# Antibody edits at the surface of Cas2

The target is the CRISPR-associated endonuclease Cas2 from Frankiaceae: MTEPDGRFLVSFDVSSDRRRRKVATALERHGPKVLRSVYDLDLSVGRLDRLAARLTGLVEPDDHIVIVPYCPRCRQ

The starting antibody Fv, numbered sequentially along each chain: VH: QVQLKQSDAELVKPGASVKISCKASGYSLTNYFTHWVKQKPEQGLDWIGYIRPLDDNIKYNEKFKDKVTLTADKSSSTASMHLNSLTSEDSAVYFCKREDVLFVYWGQGTTLTVSS VL: DILMTQSHKFMSTSVGDRVSITCKASQDIRIQLAWYQQKPGRSPKVLIYSASIRYTGVPDRFTGSGSGTDFTLTISNVQSEDLTDYFCQQSYRASRTFGVGTKLELK

Co-folded model of the target and the binder:
Amino acid sequence: MTEPDGRFLVSFDVSSDRRRRKVATALERHGPKVLRSVYDLDLSVGRLDRLAARLTGLVEPDDHIVIVPYCPRCRQ
Amino acid sequence: QVQLKQSDAELVKPGASVKISCKASGYSLTNYFTHWVKQKPEQGLDWIGYIRPLDDNIKYNEKFKDKVTLTADKSSSTASMHLNSLTSEDSAVYFCKREDVLFVYWGQGTTLTVSS
Amino acid sequence: DILMTQSHKFMSTSVGDRVSITCKASQDIRIQLAWYQQKPGRSPKVLIYSASIRYTGVPDRFTGSGSGTDFTLTISNVQSEDLTDYFCQQSYRASRTFGVGTKLELK
């Protein structure tokens, strides 16, 4: 059974140009860039878990990624 | 599903060494940072260090670098912390944890008692 | 190292009340702060990450706020199971540091 899609804003601050590009490439598969280092993603909770695992392998503990779930039909 | 299971409590004598293990199930620890944390009663938590086995990426808190050695065995999916030259100040509960960009998983803790 | 200060080691409250626990960082950590709950003899349980985002399965009576150096965990409608320890952790630096904790007690 397909899980419903959710909406997520993902912001990142990654110091290495190489790691930053890899993070951006992983995010681009799931939605558009809406600001510098900010992506608006449309994916299921299951796909979010997989994305989180990939991002975890790409970053260092000094890198920062913020994933904010939001409701497109609700006030922000 | 994701679980970190730590080795049993230890009672050891001063001057000895001990190994505390943290076995990951439901995932391979290779791509993840495993952090270690010390908790003494009334003193809060101290971060010890981390290890990511993929690229042998290891960092120690300066406070612990001469006390602790972190290792990982990819084939058994087990991270280990070795403590040397034990004193009563090393008596504490020790936790492993996996930090994701989205999730945090903690082991159940291992109580170490250093006593004459 | 980034010093995380929780100015109140103990706070008294009643079931049903609203309480706010504070945490101050010695430098700007943006929003890289987590709140943990820990019951005696148990491992810590994450409540809030990125200063304000509730972890999966955490009741909505727990809210986090703040940025920069000043952070707050607010518990509305306190339940008896909430009468335990709370501490903050910064994740701005690889060398993670923790607040010493605030114990929430029955008034």

All structures and binding outcomes here come from computation, not measurement.

## The heavy-chain loops

What happens with the edit of heavy-chain Phe33 to His, in CDR-H1?

The variant is predicted to bind more tightly and becomes the baseline, the design on which further edits are made. Both rings lie against the target's loop residues Glu60 and Pro61, but the smaller, polar histidine may better suit an acidic neighbour. Nearby, heavy-chain Tyr32 gains a hydrogen bond to the target's Ala53 backbone, while heavy-chain Arg52 loses one to the target's Val59 backbone.

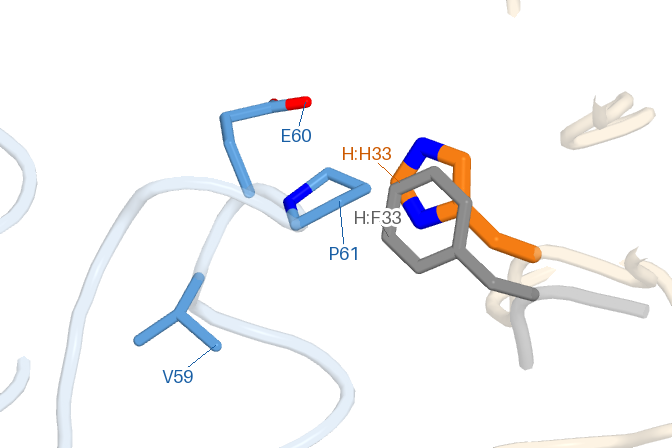
Heavy-chain Phe33 (gray) to His (orange), with target Val59, Glu60 and Pro61 in blue. Each close-up shows one of several predicted models, with close polar atoms joined by dashes; the text counts only contacts that most of the models share.

How do heavy-chain Arg52 to Lys, heavy-chain Val101 to Ile and light-chain Arg54 to Asn fare together?

They bring a predicted gain, and all three are kept. In CDR-H2, Lys52 gives up arginine's salt bridge to the target's Glu60, which now forms a hydrogen bond with heavy-chain His33. In CDR-H3, Ile101 leaves the target's Ala52 but stays on its hydrophobic Leu55, Ile65 and Ile67. Light-chain position 54 has no lasting contact either way. No single edit can be credited.

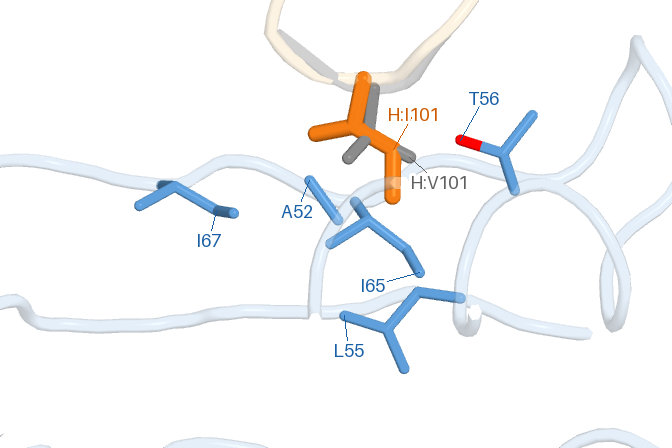
Heavy-chain Val101 to Ile, among target Ala52, Leu55, Thr56, Ile65 and Ile67.

What about heavy-chain Ile101 to Phe?

The predicted loss is large, so Ile101 stays. The ring reaches the target's Val59 but loses Ile67 and the backbone hydrogen bond to Thr56. A bulky aromatic group probably cannot fit here without displacing the loop.

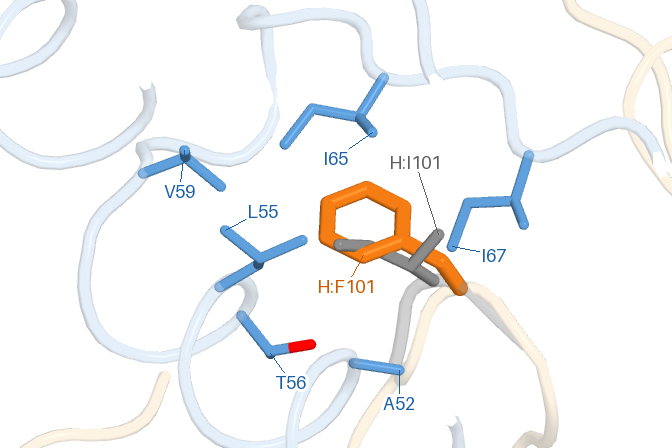
Heavy-chain Ile101 to Phe, near target Leu55, Thr56, Val59, Ile65 and Ile67.

What does heavy-chain Tyr32 to Gly do?

This variant is predicted to bind far more weakly and is dropped. Tyrosine rests on the target's Thr56 and Gly57 and bonds to its Ala53 backbone, whereas glycine only grazes Thr56. New contacts from heavy-chain Lys52, including a salt bridge to the target's Glu60, apparently cannot replace that hold on the helix.

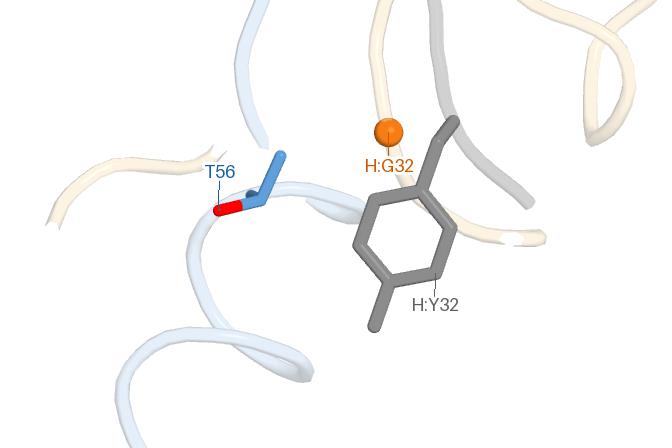
Heavy-chain Tyr32 to Gly beside target Thr56, with the old binder laid onto the new pose.

What follows from heavy-chain His33 to Phe with heavy-chain Asp100 to Ser?

A large predicted loss follows, and neither is kept. Position 33 moves from the target's Glu60 and Pro61 to Thr56, while position 100 moves from Thr56 to Ala52 and Ala53. Heavy-chain Tyr32 also loses its helix contacts, suggesting that the whole antibody sits differently.

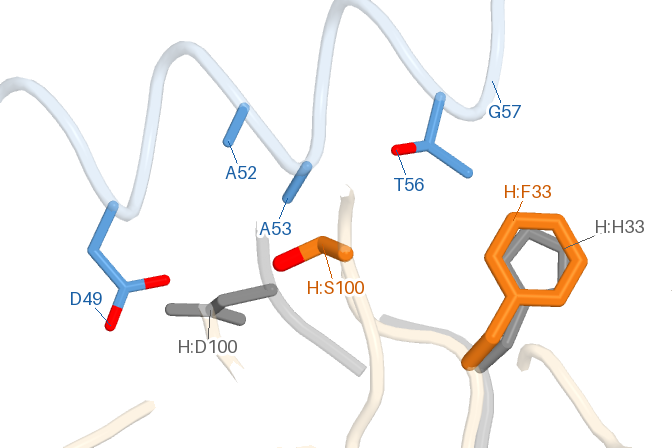
Heavy-chain His33 to Phe and Asp100 to Ser near target Ala52, Ala53 and Thr56, with the old binder laid onto the new pose.

## The target's strand and the light chain

Does light-chain Gln32 to Met, in CDR-L1, make a difference?

Predicted binding is about the same, and the baseline stands. Both side chains lean on the target's His64, so glutamine's amide seems unnecessary for that contact.

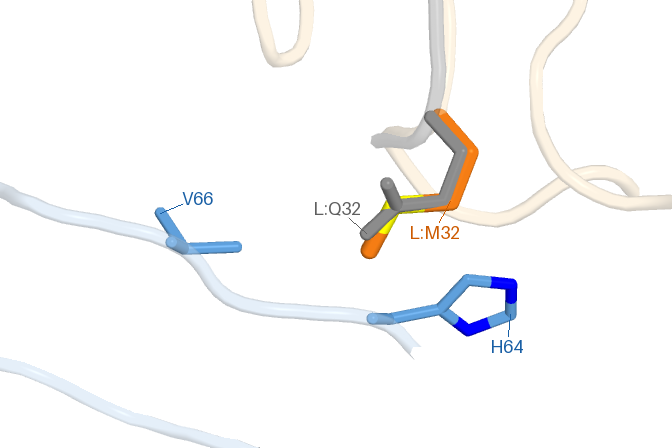
Light-chain Gln32 to Met, beside target His64 and Val66.

And light-chain Ile31 to Val?

There is no clear predicted change, so Ile31 remains. Valine is a carbon shorter and only brushes the target's Val66, where isoleucine makes fuller contact. That extra packing appears to contribute little.

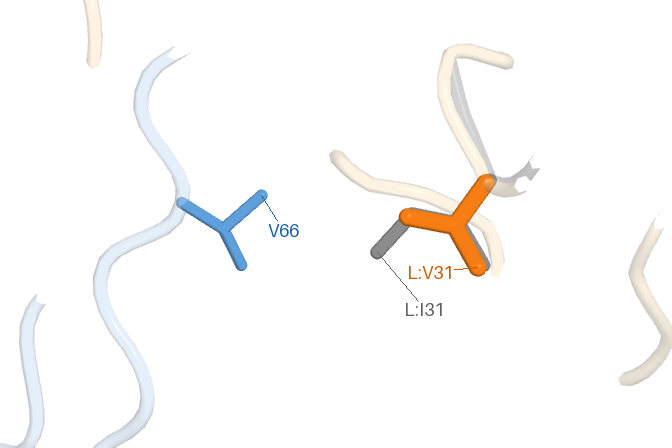
Light-chain Ile31 to Val, facing target Val66.

What if light-chain Ile31 to Val comes with light-chain Ile53 to Tyr and heavy-chain Leu102 to Ile?

The prediction is roughly level, and none is adopted. Heavy-chain Ile102 covers the target's Leu48, Ala52 and Ile67, just as its isomer leucine does. Light-chain Tyr53, in CDR-L2, touches the target's Pro69 as well as Val68, while light-chain Val31 again loosens the contact with target Val66.

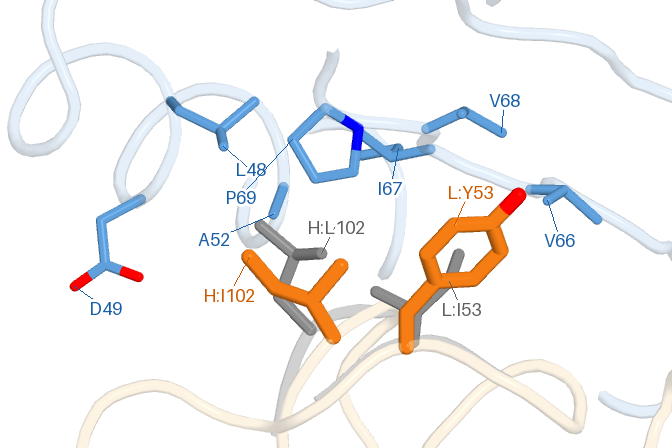
Heavy-chain Leu102 to Ile and light-chain Ile53 to Tyr, with target Leu48, Ala52, Ile67, Val68 and Pro69.

How does heavy-chain Tyr50 to Ile fare alongside light-chain Ser91 to Leu and Tyr92 to Leu?

Binding is predicted to be much weaker, and the variant is set aside. In CDR-L3, both leucines make backbone hydrogen bonds to the target's His64, but tyrosine's packing against it disappears. Heavy-chain Ile50 still meets the target's Pro61, although heavy-chain His35 no longer does. Losing the aromatic rings may matter, but the effects cannot be separated.

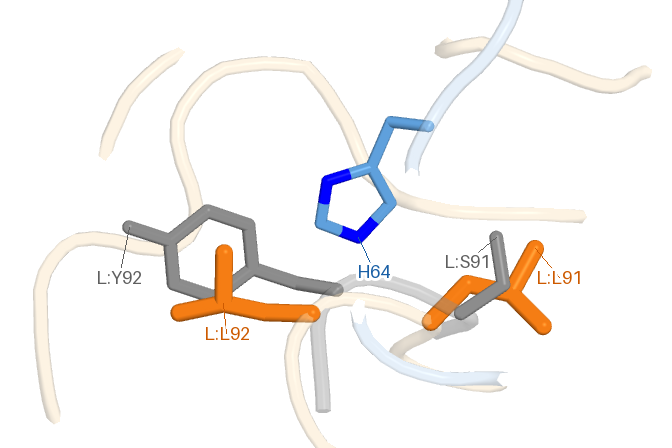
Light-chain Ser91 to Leu and Tyr92 to Leu, next to target His64.

What does light-chain Ile53 to Tyr do alone?

It leaves predicted binding essentially unchanged and is not kept. Either residue lies on the target's Val68, and the larger ring adds no further contact this time.

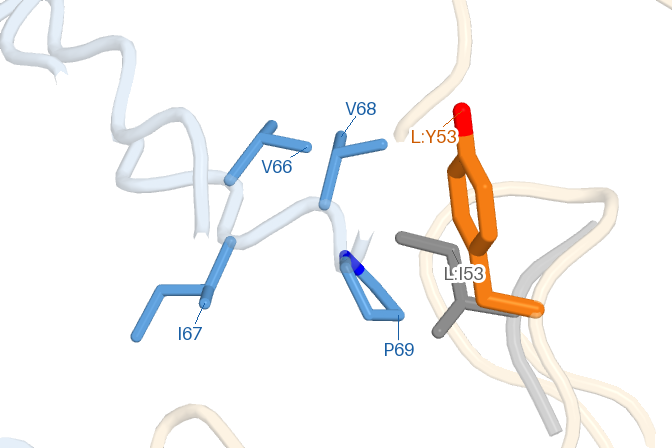
Light-chain Ile53 to Tyr, along target Val66, Ile67, Val68 and Pro69.

## Around the target's Asp49 and Glu60

What comes of heavy-chain Phe103 to Arg with light-chain Tyr49 to Met?

The pair yields a predicted gain and enters the baseline. Phe103, in CDR-H3, has no consistent partner, whereas arginine forms a salt bridge with Asp49 on the target's helix. The light-chain framework edit removes only a glancing touch on the target's Ile67. The new charge pair is a plausible explanation, though neither edit is tested alone.

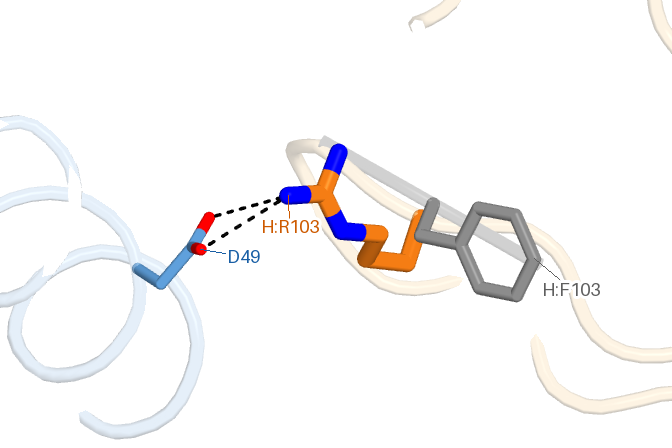
Heavy-chain Phe103 to Arg, opposite target Asp49.

What is the effect of light-chain Ala94 to Gly and Arg96 to Gln?

It is a large predicted loss, so both CDR-L3 edits are discarded. Arg96 lies against the target's Pro61 and bonds to its backbone, while the shorter, neutral glutamine does neither. Position 94 makes only light contact before and after. Heavy-chain His33 also lets go of the target's Glu60, suggesting that the two chains hold this loop jointly.

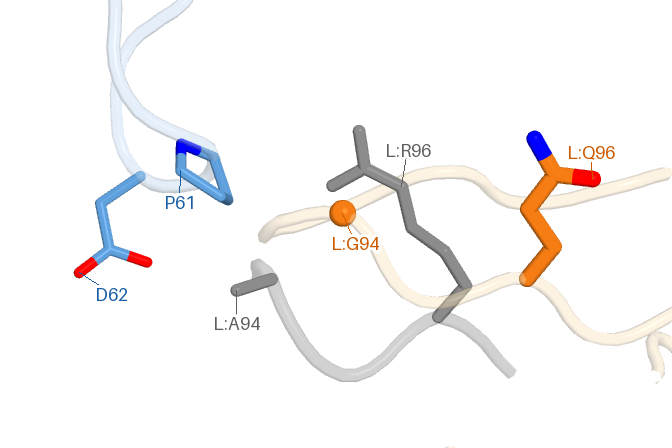
Light-chain Ala94 to Gly and Arg96 to Gln, near target Pro61 and Asp62.

How about heavy-chain His33 to Lys with heavy-chain Leu102 to Ile?

The variant is predicted to bind much more weakly, and the baseline holds. Despite its positive charge, lysine loses histidine's contacts with the target's Glu60 and Pro61 and finds no others. Ile102 keeps leucine's partners and adds the target's Asp49. Since Ile102 is tolerated in an earlier combination, Lys33 is the likelier cause.

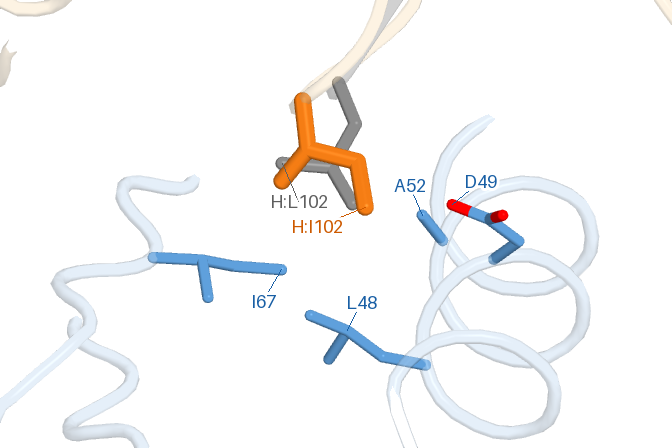
Heavy-chain Leu102 to Ile, among target Leu48, Asp49, Ala52 and Ile67.

And heavy-chain His33 to Asp with light-chain Tyr92 to Asn?

The predicted loss is again large, and neither is retained. Asp33 merely skims the target's Pro61 and lacks the bond to its Glu60, which may repel another acid. Asn92 preserves the backbone hydrogen bond to the target's His64 but not the ring's packing. Either edit could be responsible.

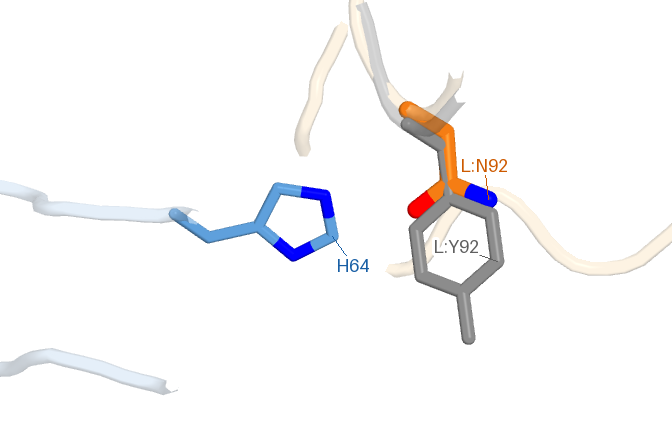
Light-chain Tyr92 to Asn, beside target His64.

## Along the target's helix

Do heavy-chain Ile101 to Val and Arg103 to Lys change anything?

Predicted binding hardly moves, and the baseline stays. Valine keeps all of isoleucine's contacts and adds the target's Ala52, while lysine maintains the salt bridge to its Asp49. Each replacement seems to supply the same essential chemistry.

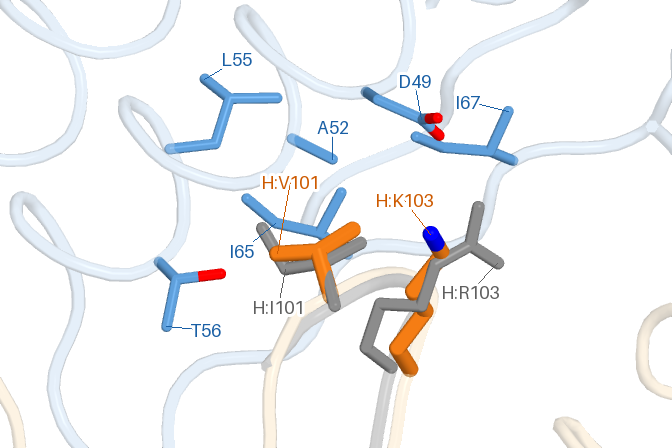
Heavy-chain Ile101 to Val and Arg103 to Lys, with target Asp49, Ala52, Leu55, Thr56, Ile65 and Ile67.

What happens with heavy-chain Tyr32 to Leu?

It is predicted to bind far more weakly, so tyrosine stays. Leucine still touches the target's Thr56 but has no hydroxyl to bond with the Ala53 backbone. Heavy-chain His33 also loses its hydrogen bond to the target's Glu60, as in the Gly32 variant. Tyrosine may therefore both grip the helix and position its neighbour.

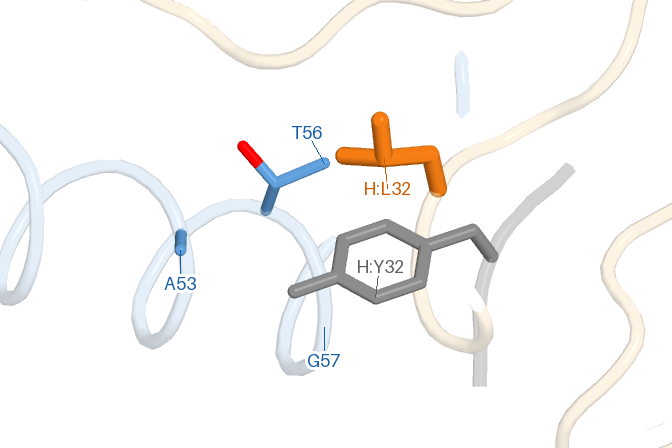
Heavy-chain Tyr32 to Leu, near target Ala53, Thr56 and Gly57.

Where does heavy-chain Asp100 to Glu lead, combined with light-chain Ser91 to Gly and Arg96 to Lys?

It leads to a predicted loss, and the edits are dropped. Glu100 stays on the target's Thr56, and Gly91 gains a backbone hydrogen bond to its His64. Lys96, however, lacks arginine's bond to the target's Pro61 and scarcely reaches it, while light-chain Arg30 loses its salt bridge to the target's Asp13. Positive charge alone may be insufficient at light-chain position 96.

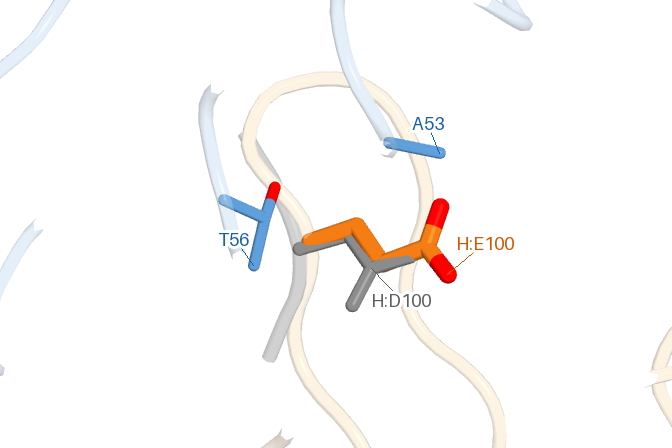
Heavy-chain Asp100 to Glu, beside target Ala53 and Thr56.

What does heavy-chain Ile101 to Asn do?

This variant is predicted to bind more weakly and is not adopted. Asparagine touches the target's Ile65 and bonds to its backbone, but gives up Leu55, Thr56 and Ile67. The new hydrogen bond probably cannot repay those lost contacts and the cost of placing an amide in a hydrophobic patch.

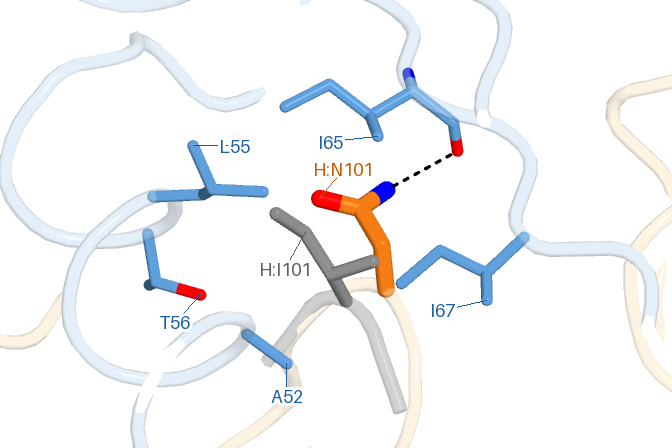
Heavy-chain Ile101 to Asn, among target Leu55, Thr56, Ile65 and Ile67.

## The whole interface

Which design comes out best?

It carries heavy-chain Phe33 to His, Arg52 to Lys, Val101 to Ile and Phe103 to Arg, plus light-chain Tyr49 to Met and Arg54 to Asn. It is predicted to bind far more tightly than the starting antibody, and its interface is modelled with confidence.

Its sequence: VH: QVQLKQSDAELVKPGASVKISCKASGYSLTNYHTHWVKQKPEQGLDWIGYIKPLDDNIKYNEKFKDKVTLTADKSSSTASMHLNSLTSEDSAVYFCKREDILRVYWGQGTTLTVSS VL: DILMTQSHKFMSTSVGDRVSITCKASQDIRIQLAWYQQKPGRSPKVLIMSASINYTGVPDRFTGSGSGTDFTLTISNVQSEDLTDYFCQQSYRASRTFGVGTKLELK

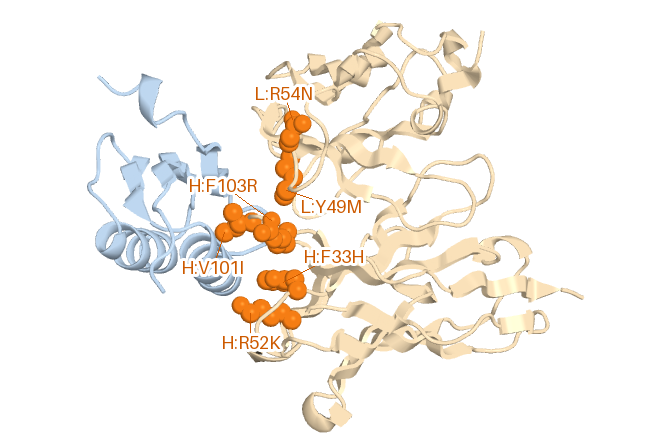
The final complex, with the target pale blue, the binder pale orange and side chains that differ from the start as orange spheres.

What does this target want from a binder?

Between the target's helix and strand, the predictions favor a branched aliphatic residue, Ile or Val, at heavy-chain 101, against target Leu55, Ile65 and Ile67. Along the helix, they favor heavy-chain Tyr32, which offers both packing and a hydrogen bond. They also appear to favor Arg or Lys at heavy-chain 103, opposite target Asp49.

At the target's Glu60 and Pro61, the predictions favor the compact polar ring of heavy-chain His33. They point to keeping light-chain Arg96 on target Pro61 and light-chain Tyr92 on target His64, although that evidence comes only from combined edits. Light-chain positions 31, 32 and 53 tolerate the replacements tried.

The predictions argue against Phe or Asn at heavy-chain 101, against Gly or Leu at heavy-chain 32 and, less certainly, against Lys or Asp at heavy-chain 33. An added salt bridge is not enough by itself: heavy-chain Lys52 pairs with target Glu60 in several variants that lose other contacts and are predicted to bind more weakly.